Researcher: The target is a putative restriction endonuclease domain-containing protein from Gloeobacter, possibly a single domain of it: MATLSTRLFTRQEYHRILAAGILGPDENIELLEGQILSMPPQGPLHAAVVRRLLQALLALGYPLGQLISEQPIALEDNSEPVPDVFLVEPDPAGLDYEDGHPTAERVLLVAEVSASTLNLDLSTKARAYARAGIPVYWVIDVEAARLFEHTQPTAGVYQSVVLHDRAATVSLPNGAGLEVGQLFRR

The starting minibinder, 89 residues long, is: NFENDRSERYPIDLEGDREVTILIIIDEDGDRDTYVILMRNGLLVGVLALDADGDIDFEGENANDRMREFMEDHPDLREAILEEIDRLQ

Predicted complex (target, then binder):
């Protein structure tokens, strides 16, 4: 007797399914460890924190050509998340990546702004980013007004996870300090 | 790059509900891959794949809670999918 089966998808197969056009343009779809996942819609608090984060990073010395928002990033292990914000090295060609999206090796920091996805951001996504060697991974918990800072990725695990409250200052790769409280107006 | 692929869509009617679609993607060599697209209220619930050797195995460790709930809400879903796949062959 046959049983209903799920299996994992490769990135190539995922893009083939997307290209068939069966999913609407408003679907928030990500591929995580071979699973095609629909993410909840972005709420206003989430969107406000994303904008404040981008503004803070600009003010702290990162030009717009190094800040990417809401674009997919291809990772190994059949993952293609869509981070809320990620920070990349300057394009070596000086073209703001006009000739191709930055690869995972160019990523300095990924930030996920979590409203209803905190468990996913702290588990599955953290594994995927650690396996990709992303040096710094932030999970910003908008409900509790706190920031999880993941560093030292080794063998698919971040060796350091530090929880910061709104009073803390977190160091950026360029040495500047970001005050966590500025992301939260409440 | 998939511009040479074709696709066919076959909705399954579950007592007036069109939340399930069989998607067949056909490459330039004519090889077919069959998927089942599960939707609820216009949003993706999950994607199932037909086993590559033509056997049908609709259960697996990778089903998420939304997919499992969907299956519980449609107890005849598996039979409806199998019948439609058989008809399409």
């Amino acid at each position: 007797m046959a049983t209903l089966s799920t299996r994992l998808f490769t990135r190539q197969e995922y893009h083939r399914i997307l290209a068939a056009g069966i999913l609407g343009p408003d679907e928030n779809i990500e591929l995580l460890e071979g699973q095609i996942l629909s993410m909840p819609p972005q709420g206003p608090l989430h969107a406000a924190v994303v904008r404040r984060l981008l503004q803070a990073l600009l003010a702290l010395g990162y030009p717009l050509g190094q800040l990417i928002s809401e674009q997919p990033i291809a990772l190994e292990d059949n993952s293609e998340p869509v981070p809320d914000v990620f920070l990349v090295e300057p394009d070596p060609a000086g073209l703001d990546y006009e000739d191709g999206h930055p690869t995972a090796e160019r990523v300095l920091l990924v930030a996920e702004v979590s409203a209803s996805t905190l468990n996913l951001d702290l588990s599955t996504k953290a594994r995927a980013y650690a396996r990709a060697g992303i040096p710094v991974y932030w999970v910003i918990d908008v409900e509790a007004a706190r920031l999880f800072e993941h560093t030292q990725p080794t063998a698919g695990v971040y060796q350091s996870v530090v929880l910061h409250d709104r009073a803390a200052t977190v160091s950026l790769p360029n040495g500047a300090g970001l005050e966590v409280g500025q992301l939260f107006r409440r | 790059n998939f511009e040479n692929d074709r696709s066919e869509r076959y909705p399954i009617d579950l007592e007036g509900d069109r939340e399930v679609t069989i998607l067949i993607i056909i490459d330039e060599d004519g090889d077919r891959d069959t998927y089942v697209i599960l939707m609820r209220n216009g949003l993706l619930v999950g994607v199932l794949a037909l086993d590559a050797d033509g056997d049908i195995d609709f259960e697996g460790e990778n089903a998420n809670d939304r997919m499992r709930e969907f299956m519980e809400d449609h107890p005849d879903l598996r039979e409806a999918i199998l019948e439609e796949i058989d008809r399409l062959q």

How does it sit?

Modeller: All structures and outcomes here are computed, and none has been measured. The binder's sheet lays Leu23, Ile25, Tyr35, Leu44 and Val47 across a hydrophobic target surface that includes Phe9, Ile17, Ile22 and Leu23. A binder loop pairs with the backbone of target residues 3 to 5.

Researcher: In the binder, take aspartate 5 to leucine and tyrosine 35 to glycine. Asp5 salt-bridges target Arg16, while Tyr35 covers target Phe9 and Ile17 and hydrogen-bonds Glu13. Where does this mutant land?

Modeller: Far below the parent sequence, with no reliable predicted pose. Losing both a charge pair and a large ring probably undermines the interface.

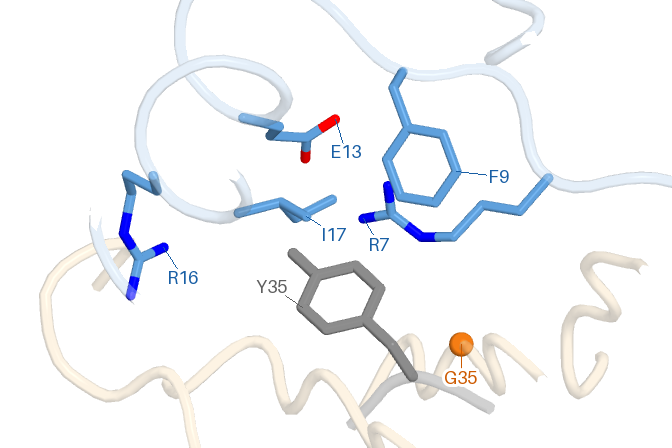
Tyrosine 35 to glycine, old side chain gray and new residue orange, with target Phe9, Glu13 and Ile17 in blue. These views use one predicted model apiece and draw its polar contacts as dashes; the text follows the consensus of the predictions, so the two can differ.

Researcher: Is binding worse or better with isoleucine 26 to phenylalanine and methionine 39 to glutamate? Ile26 grazes target Arg16, and Met39 target Leu23 and Glu27.

Modeller: Much worse, by prediction, and the placement is uncertain. Glu39 may repel target Glu27, though the bulkier Phe26 could contribute.

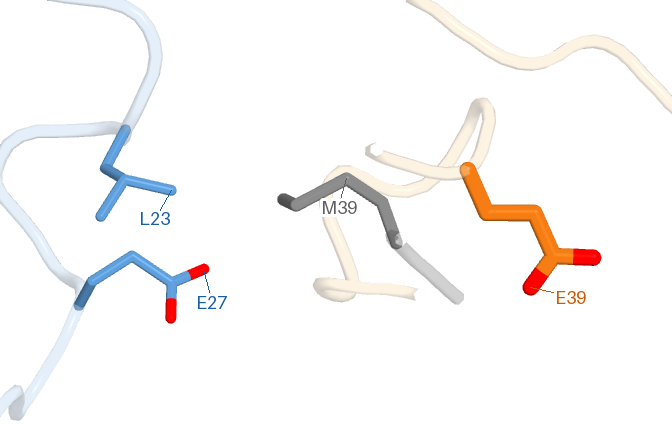
Methionine 39 to glutamate, overlaid on the earlier pose near target Leu23 and Glu27.

Researcher: Would phenylalanine 2 to valine with aspartate 57 to valine hurt? Phe2 rests on target Gln12, His15, Arg16 and Ala19, and Asp57's backbone bonds to target Ser5.

Modeller: No, predicted binding stays about the same. Both valines only brush the target, so the old contacts seem dispensable here. Neither mutation is kept.

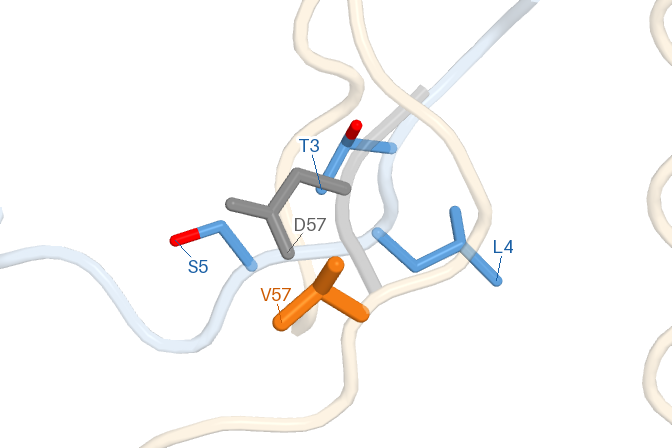
Aspartate 57 to valine beside target Thr3, Leu4 and Ser5.

Researcher: Where do glycine 42 to tyrosine, leucine 44 to glutamine and alanine 63 to methionine land? Leu44 meets target Leu23 and Ile29, while Gly42 skims target Glu27 and Ala63 target Thr6.

Modeller: Far lower in the predictions, without a dependable pose. Polar glutamine may suit that greasy patch poorly, but its effect isn't isolated.

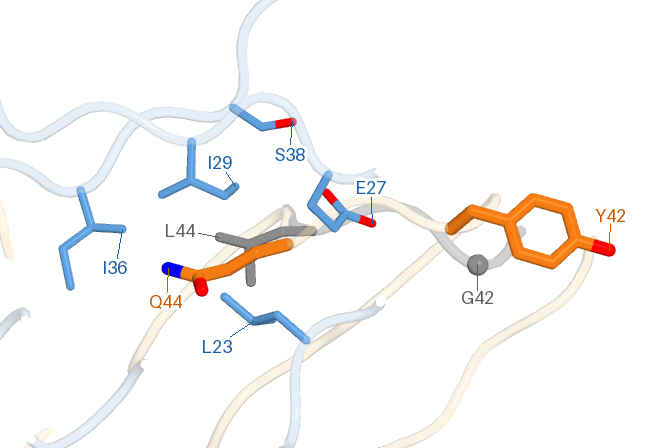
Leucine 44 to glutamine and glycine 42 to tyrosine, overlaid on the earlier pose near target Leu23, Glu27 and Ile29.

Researcher: Are arginine 9 to leucine, leucine 23 to tyrosine and leucine 48 to tyrosine worse or better? Arg9 hydrogen-bonds the target backbone at Ala20 and Gly21, binder Leu23 contacts target Ala20 and Ile22, and Leu48 grazes target Ser5 and Thr6.

Modeller: Predicted to be much worse, with no convincing placement. Leucine cannot make arginine's side-chain hydrogen bonds, and the tyrosines may crowd the interface.

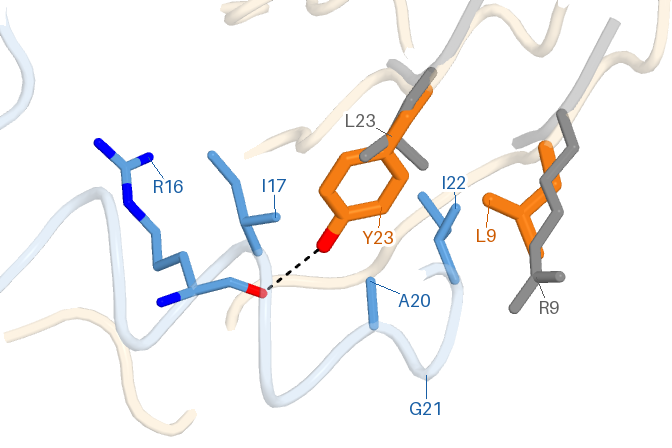
Leucine 23 to tyrosine and arginine 9 to leucine near target Ala20, Gly21 and Ile22.

Researcher: Would glutamate 59 to proline with methionine 67 to glutamine hurt? Glu59's backbone bonds to target Thr3 and Ser5, and Met67 leans on target Thr6.

Modeller: No, they are expected to help, and this becomes the parent sequence. The pose shifts, several loop hydrogen bonds disappear, and both new residues merely skim target Thr6. The contacts don't explain the gain.

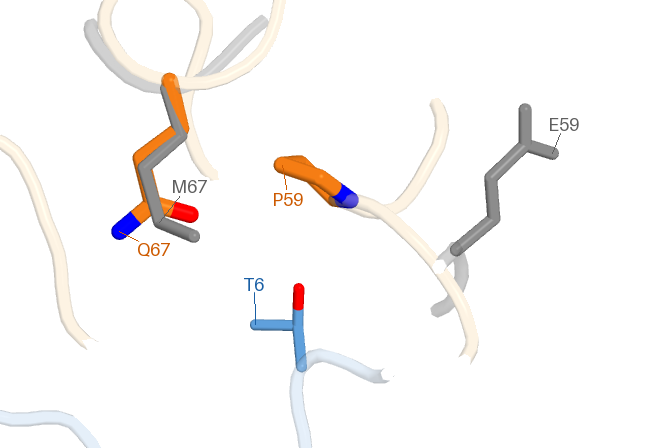
Glutamate 59 to proline and methionine 67 to glutamine near target Thr6, with the old binder overlaid on the new pose.

Researcher: Where do threonine 21 to alanine and alanine 49 to leucine land? Thr21 now grazes target Ile22, and Ala49 sits against target Arg7 and Phe9.

Modeller: Far below the new parent sequence, with no trustworthy computed pose. Position 49 may lack room for leucine.

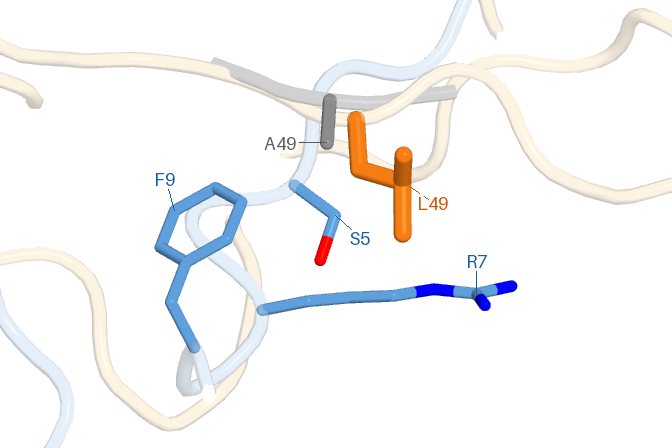
Alanine 49 to leucine beside target Arg7 and Phe9.

Researcher: Is binding worse or better with leucine 82 to tryptophan and aspartate 86 to leucine? Leu82 brushes target Ala2 and Leu4, while Asp86 has no lasting contact.

Modeller: Neither; predicted binding is about unchanged, and the parent sequence stays. Neither new residue steadily reaches the target, which may be why.

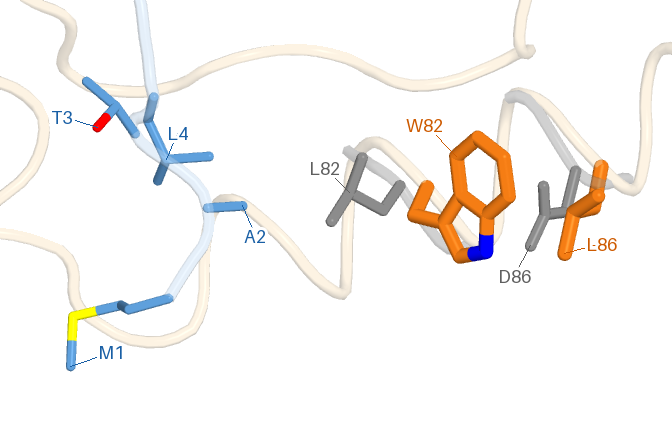
Leucine 82 to tryptophan and aspartate 86 to leucine, with target Met1 through Leu4.

Researcher: Would aspartate 57 to glutamate with leucine 82 to histidine hurt? Asp57 now skims target Ser5 and Thr6, and Leu82 target Ala2 and Leu4.

Modeller: Yes, predicted binding weakens. Glu57 settles against target Ser5 and His82 against target Ala2, so the closer contacts leave the loss unexplained.

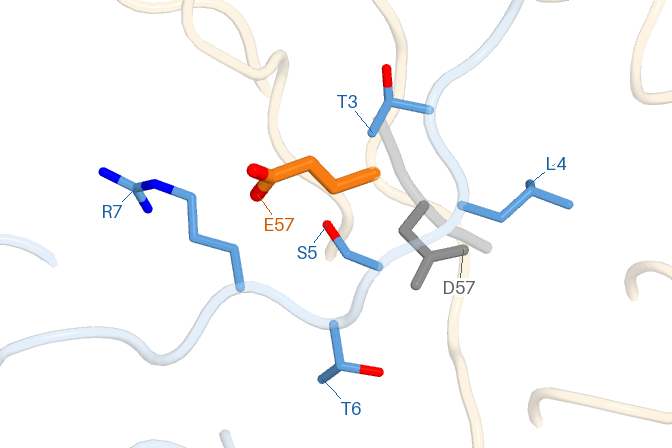
Aspartate 57 to glutamate beside target Ser5, Thr6 and Arg7.

Researcher: Where do arginine 9 to proline, methionine 39 to phenylalanine and isoleucine 81 to valine land? Arg9 bonds to the target backbone, Met39 grazes target Leu23 and Glu27, and Ile81 contacts target Leu4.

Modeller: Far lower, as modelled. Phe39 meets target Leu23, but Pro9 loses the hydrogen bonds, Val81 loses its contact, and binder Ile25 and Leu44 shed some packing. Those losses probably outweigh the gain.

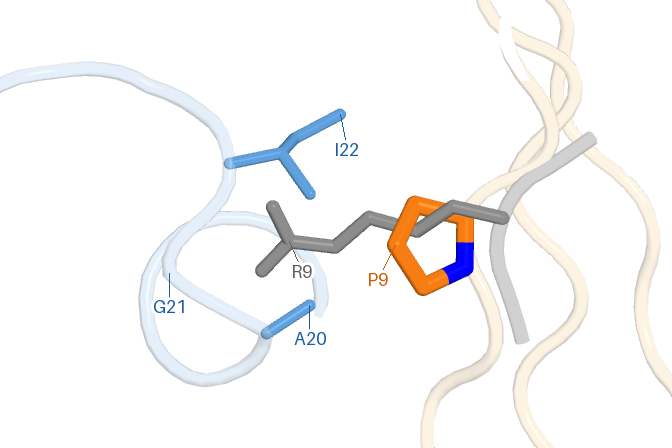
Arginine 9 to proline near target Ala20, Gly21 and Ile22.

Researcher: Are arginine 9 to histidine, leucine 44 to aspartate and valine 47 to isoleucine worse or better? Arg9 holds the target backbone, Leu44 covers target Leu23 and Ile29, and Val47 target Phe9 and Ile36.

Modeller: Much worse by prediction, with no settled pose. One plausible cause is Asp44's charge facing hydrophobic residues near target Glu27.

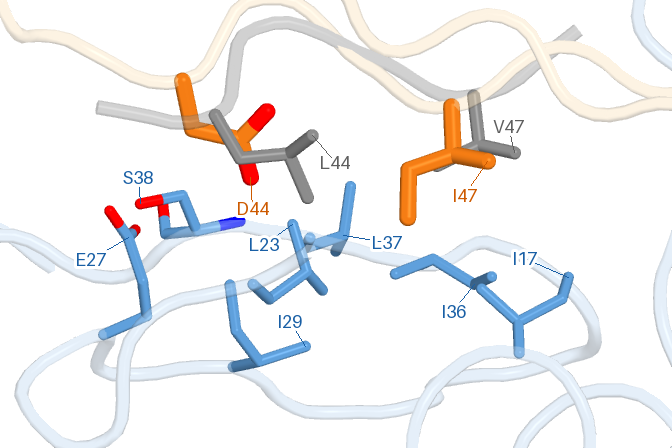
Leucine 44 to aspartate and valine 47 to isoleucine, overlaid on the earlier pose near target Leu23, Ile29 and Ile36.

Researcher: Would isoleucine 56 to leucine with isoleucine 81 to phenylalanine hurt? Ile56 has no steady partner, and Ile81 touches target Leu4.

Modeller: Yes, predicted binding falls sharply. Neither replacement keeps a target contact, the pose shifts, and binder Arg9 and Tyr35 each lose a hydrogen bond. Altered packing within the binder may be responsible.

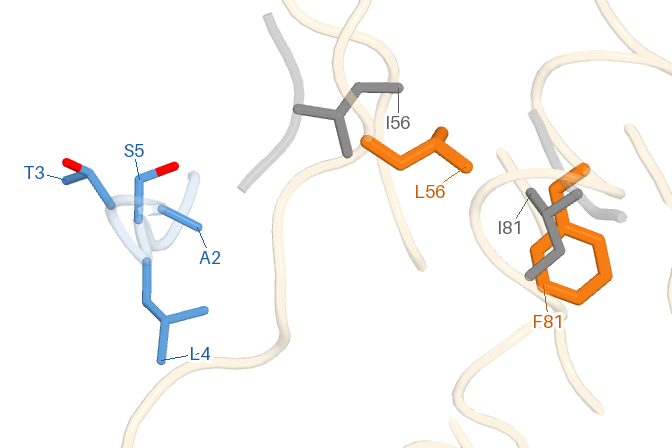
Isoleucine 56 to leucine and isoleucine 81 to phenylalanine, with target Ala2 through Ser5.

Researcher: Where does arginine 9 to proline land alongside isoleucine 56 to phenylalanine? Arg9 contacts target Ala20, Gly21 and Ile22, and Ile56 nothing consistently.

Modeller: Below the parent sequence, by prediction. Pro9 rests on target Ile22 and Phe56 brushes target Leu4 and Ser5. Arginine's hydrogen bonds are again missing, and proline may also strain the strand.

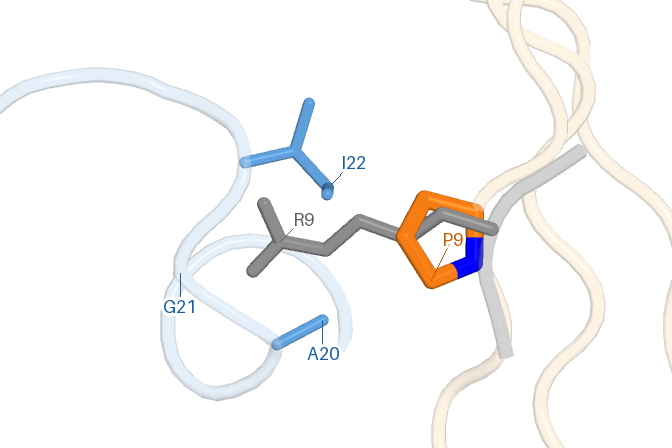
Arginine 9 to proline beside target Ala20, Gly21 and Ile22.

Researcher: Is binding worse or better with leucine 48 to glutamate and alanine 49 to leucine? Leu48 now lies against target Leu4 and Thr6, and Ala49 against target Arg7 and Phe9.

Modeller: Much worse, as computed. Glu48 adds hydrogen bonds to target Thr6, but Leu49 loses target Phe9, and Tyr35 its bond to target Glu13. Both Leu49 mutants fare badly, suggesting crowding, though neither isolates it.

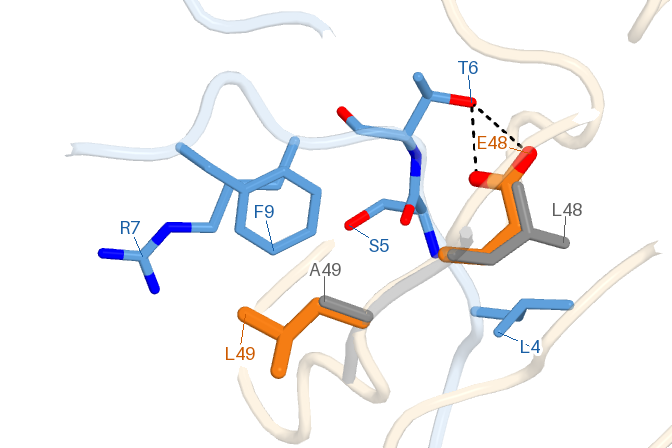
Alanine 49 to leucine and leucine 48 to glutamate near target Thr6, Arg7 and Phe9.

Researcher: Would arginine 9 to tyrosine with tyrosine 35 to glutamate hurt? Arg9 bonds to the target backbone, and Tyr35 covers target Phe9, Glu13 and Ile17.

Modeller: Yes, severely in the predictions, and no clear pose emerges. Glutamate removes the ring and probably repels target Glu13.

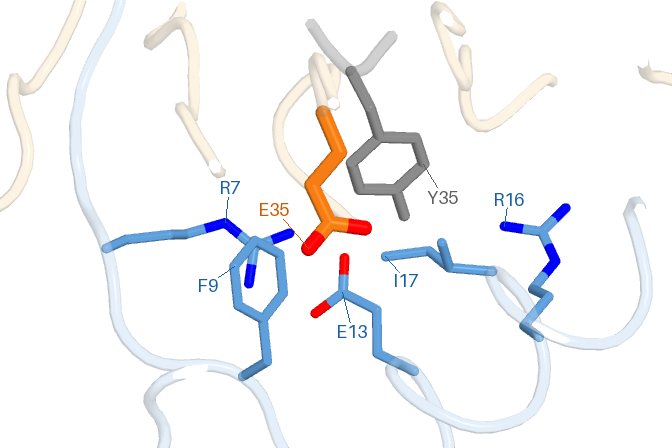
Tyrosine 35 to glutamate, overlaid on the earlier pose near target Phe9, Glu13 and Ile17.

Researcher: Where do methionine 39 to arginine, phenylalanine 58 to tyrosine and asparagine 64 to glutamate land? Met39 grazes target Leu23 and Glu27, Phe58 target Thr6, and Asn64 target Leu37.

Modeller: Above the parent sequence in predicted binding, so all three are kept. In a shifted pose, Arg39 salt-bridges target Glu27 and bonds to target Ile22's backbone, Tyr58 presses on target Thr6, and Glu64 has no steady contact. Charge pairing plausibly helps, consistent with the poor Glu39 mutant, but the credit cannot be divided.

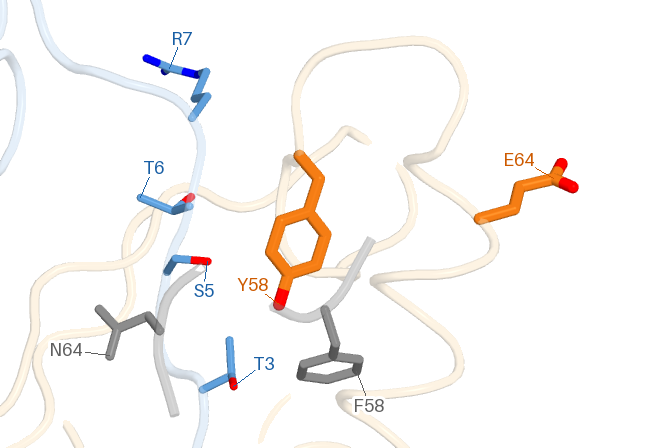
Phenylalanine 58 to tyrosine and asparagine 64 to glutamate, with target Thr6 and Arg7 and the old binder overlaid on the new pose.

Researcher: Which design is best overall?

Modeller: That mutant, predicted to be far better than the start. It carries Arg39, Tyr58, Pro59, Glu64 and Gln67: NFENDRSERYPIDLEGDREVTILIIIDEDGDRDTYVILRRNGLLVGVLALDADGDIDYPGENAEDRQREFMEDHPDLREAILEEIDRLQ

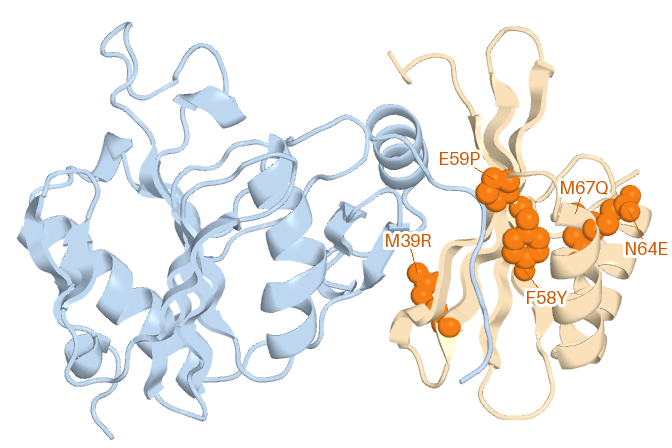
The final complex, target pale blue and binder pale orange, with side chains that differ from the start as orange spheres.

Researcher: What does this target want from a binder?

Modeller: The predictions favor a hydrophobic sheet face, with binder Leu23, Ile25, Ile37, Leu44, Val47 and aromatic Tyr35 covering target Phe9, Ile17, Ile22 and Leu23. Around it, they favor arginines at 9 and 39 for the target's backbone and Glu27, and aspartates at 5 and 33 facing target Arg16. Binder Leu48, small Ala49 and loop residues 56 to 59 meet the target's Leu4 to Arg7 stretch, where Asp57 salt-bridges target Arg7.

Because the mutations come in groups, each warning is an inference. The predictions disfavor replacing binder Arg9, Tyr35 or Ile81, adding bulk at 49, making 44 polar, or placing acids opposite target Glu13 and Glu27.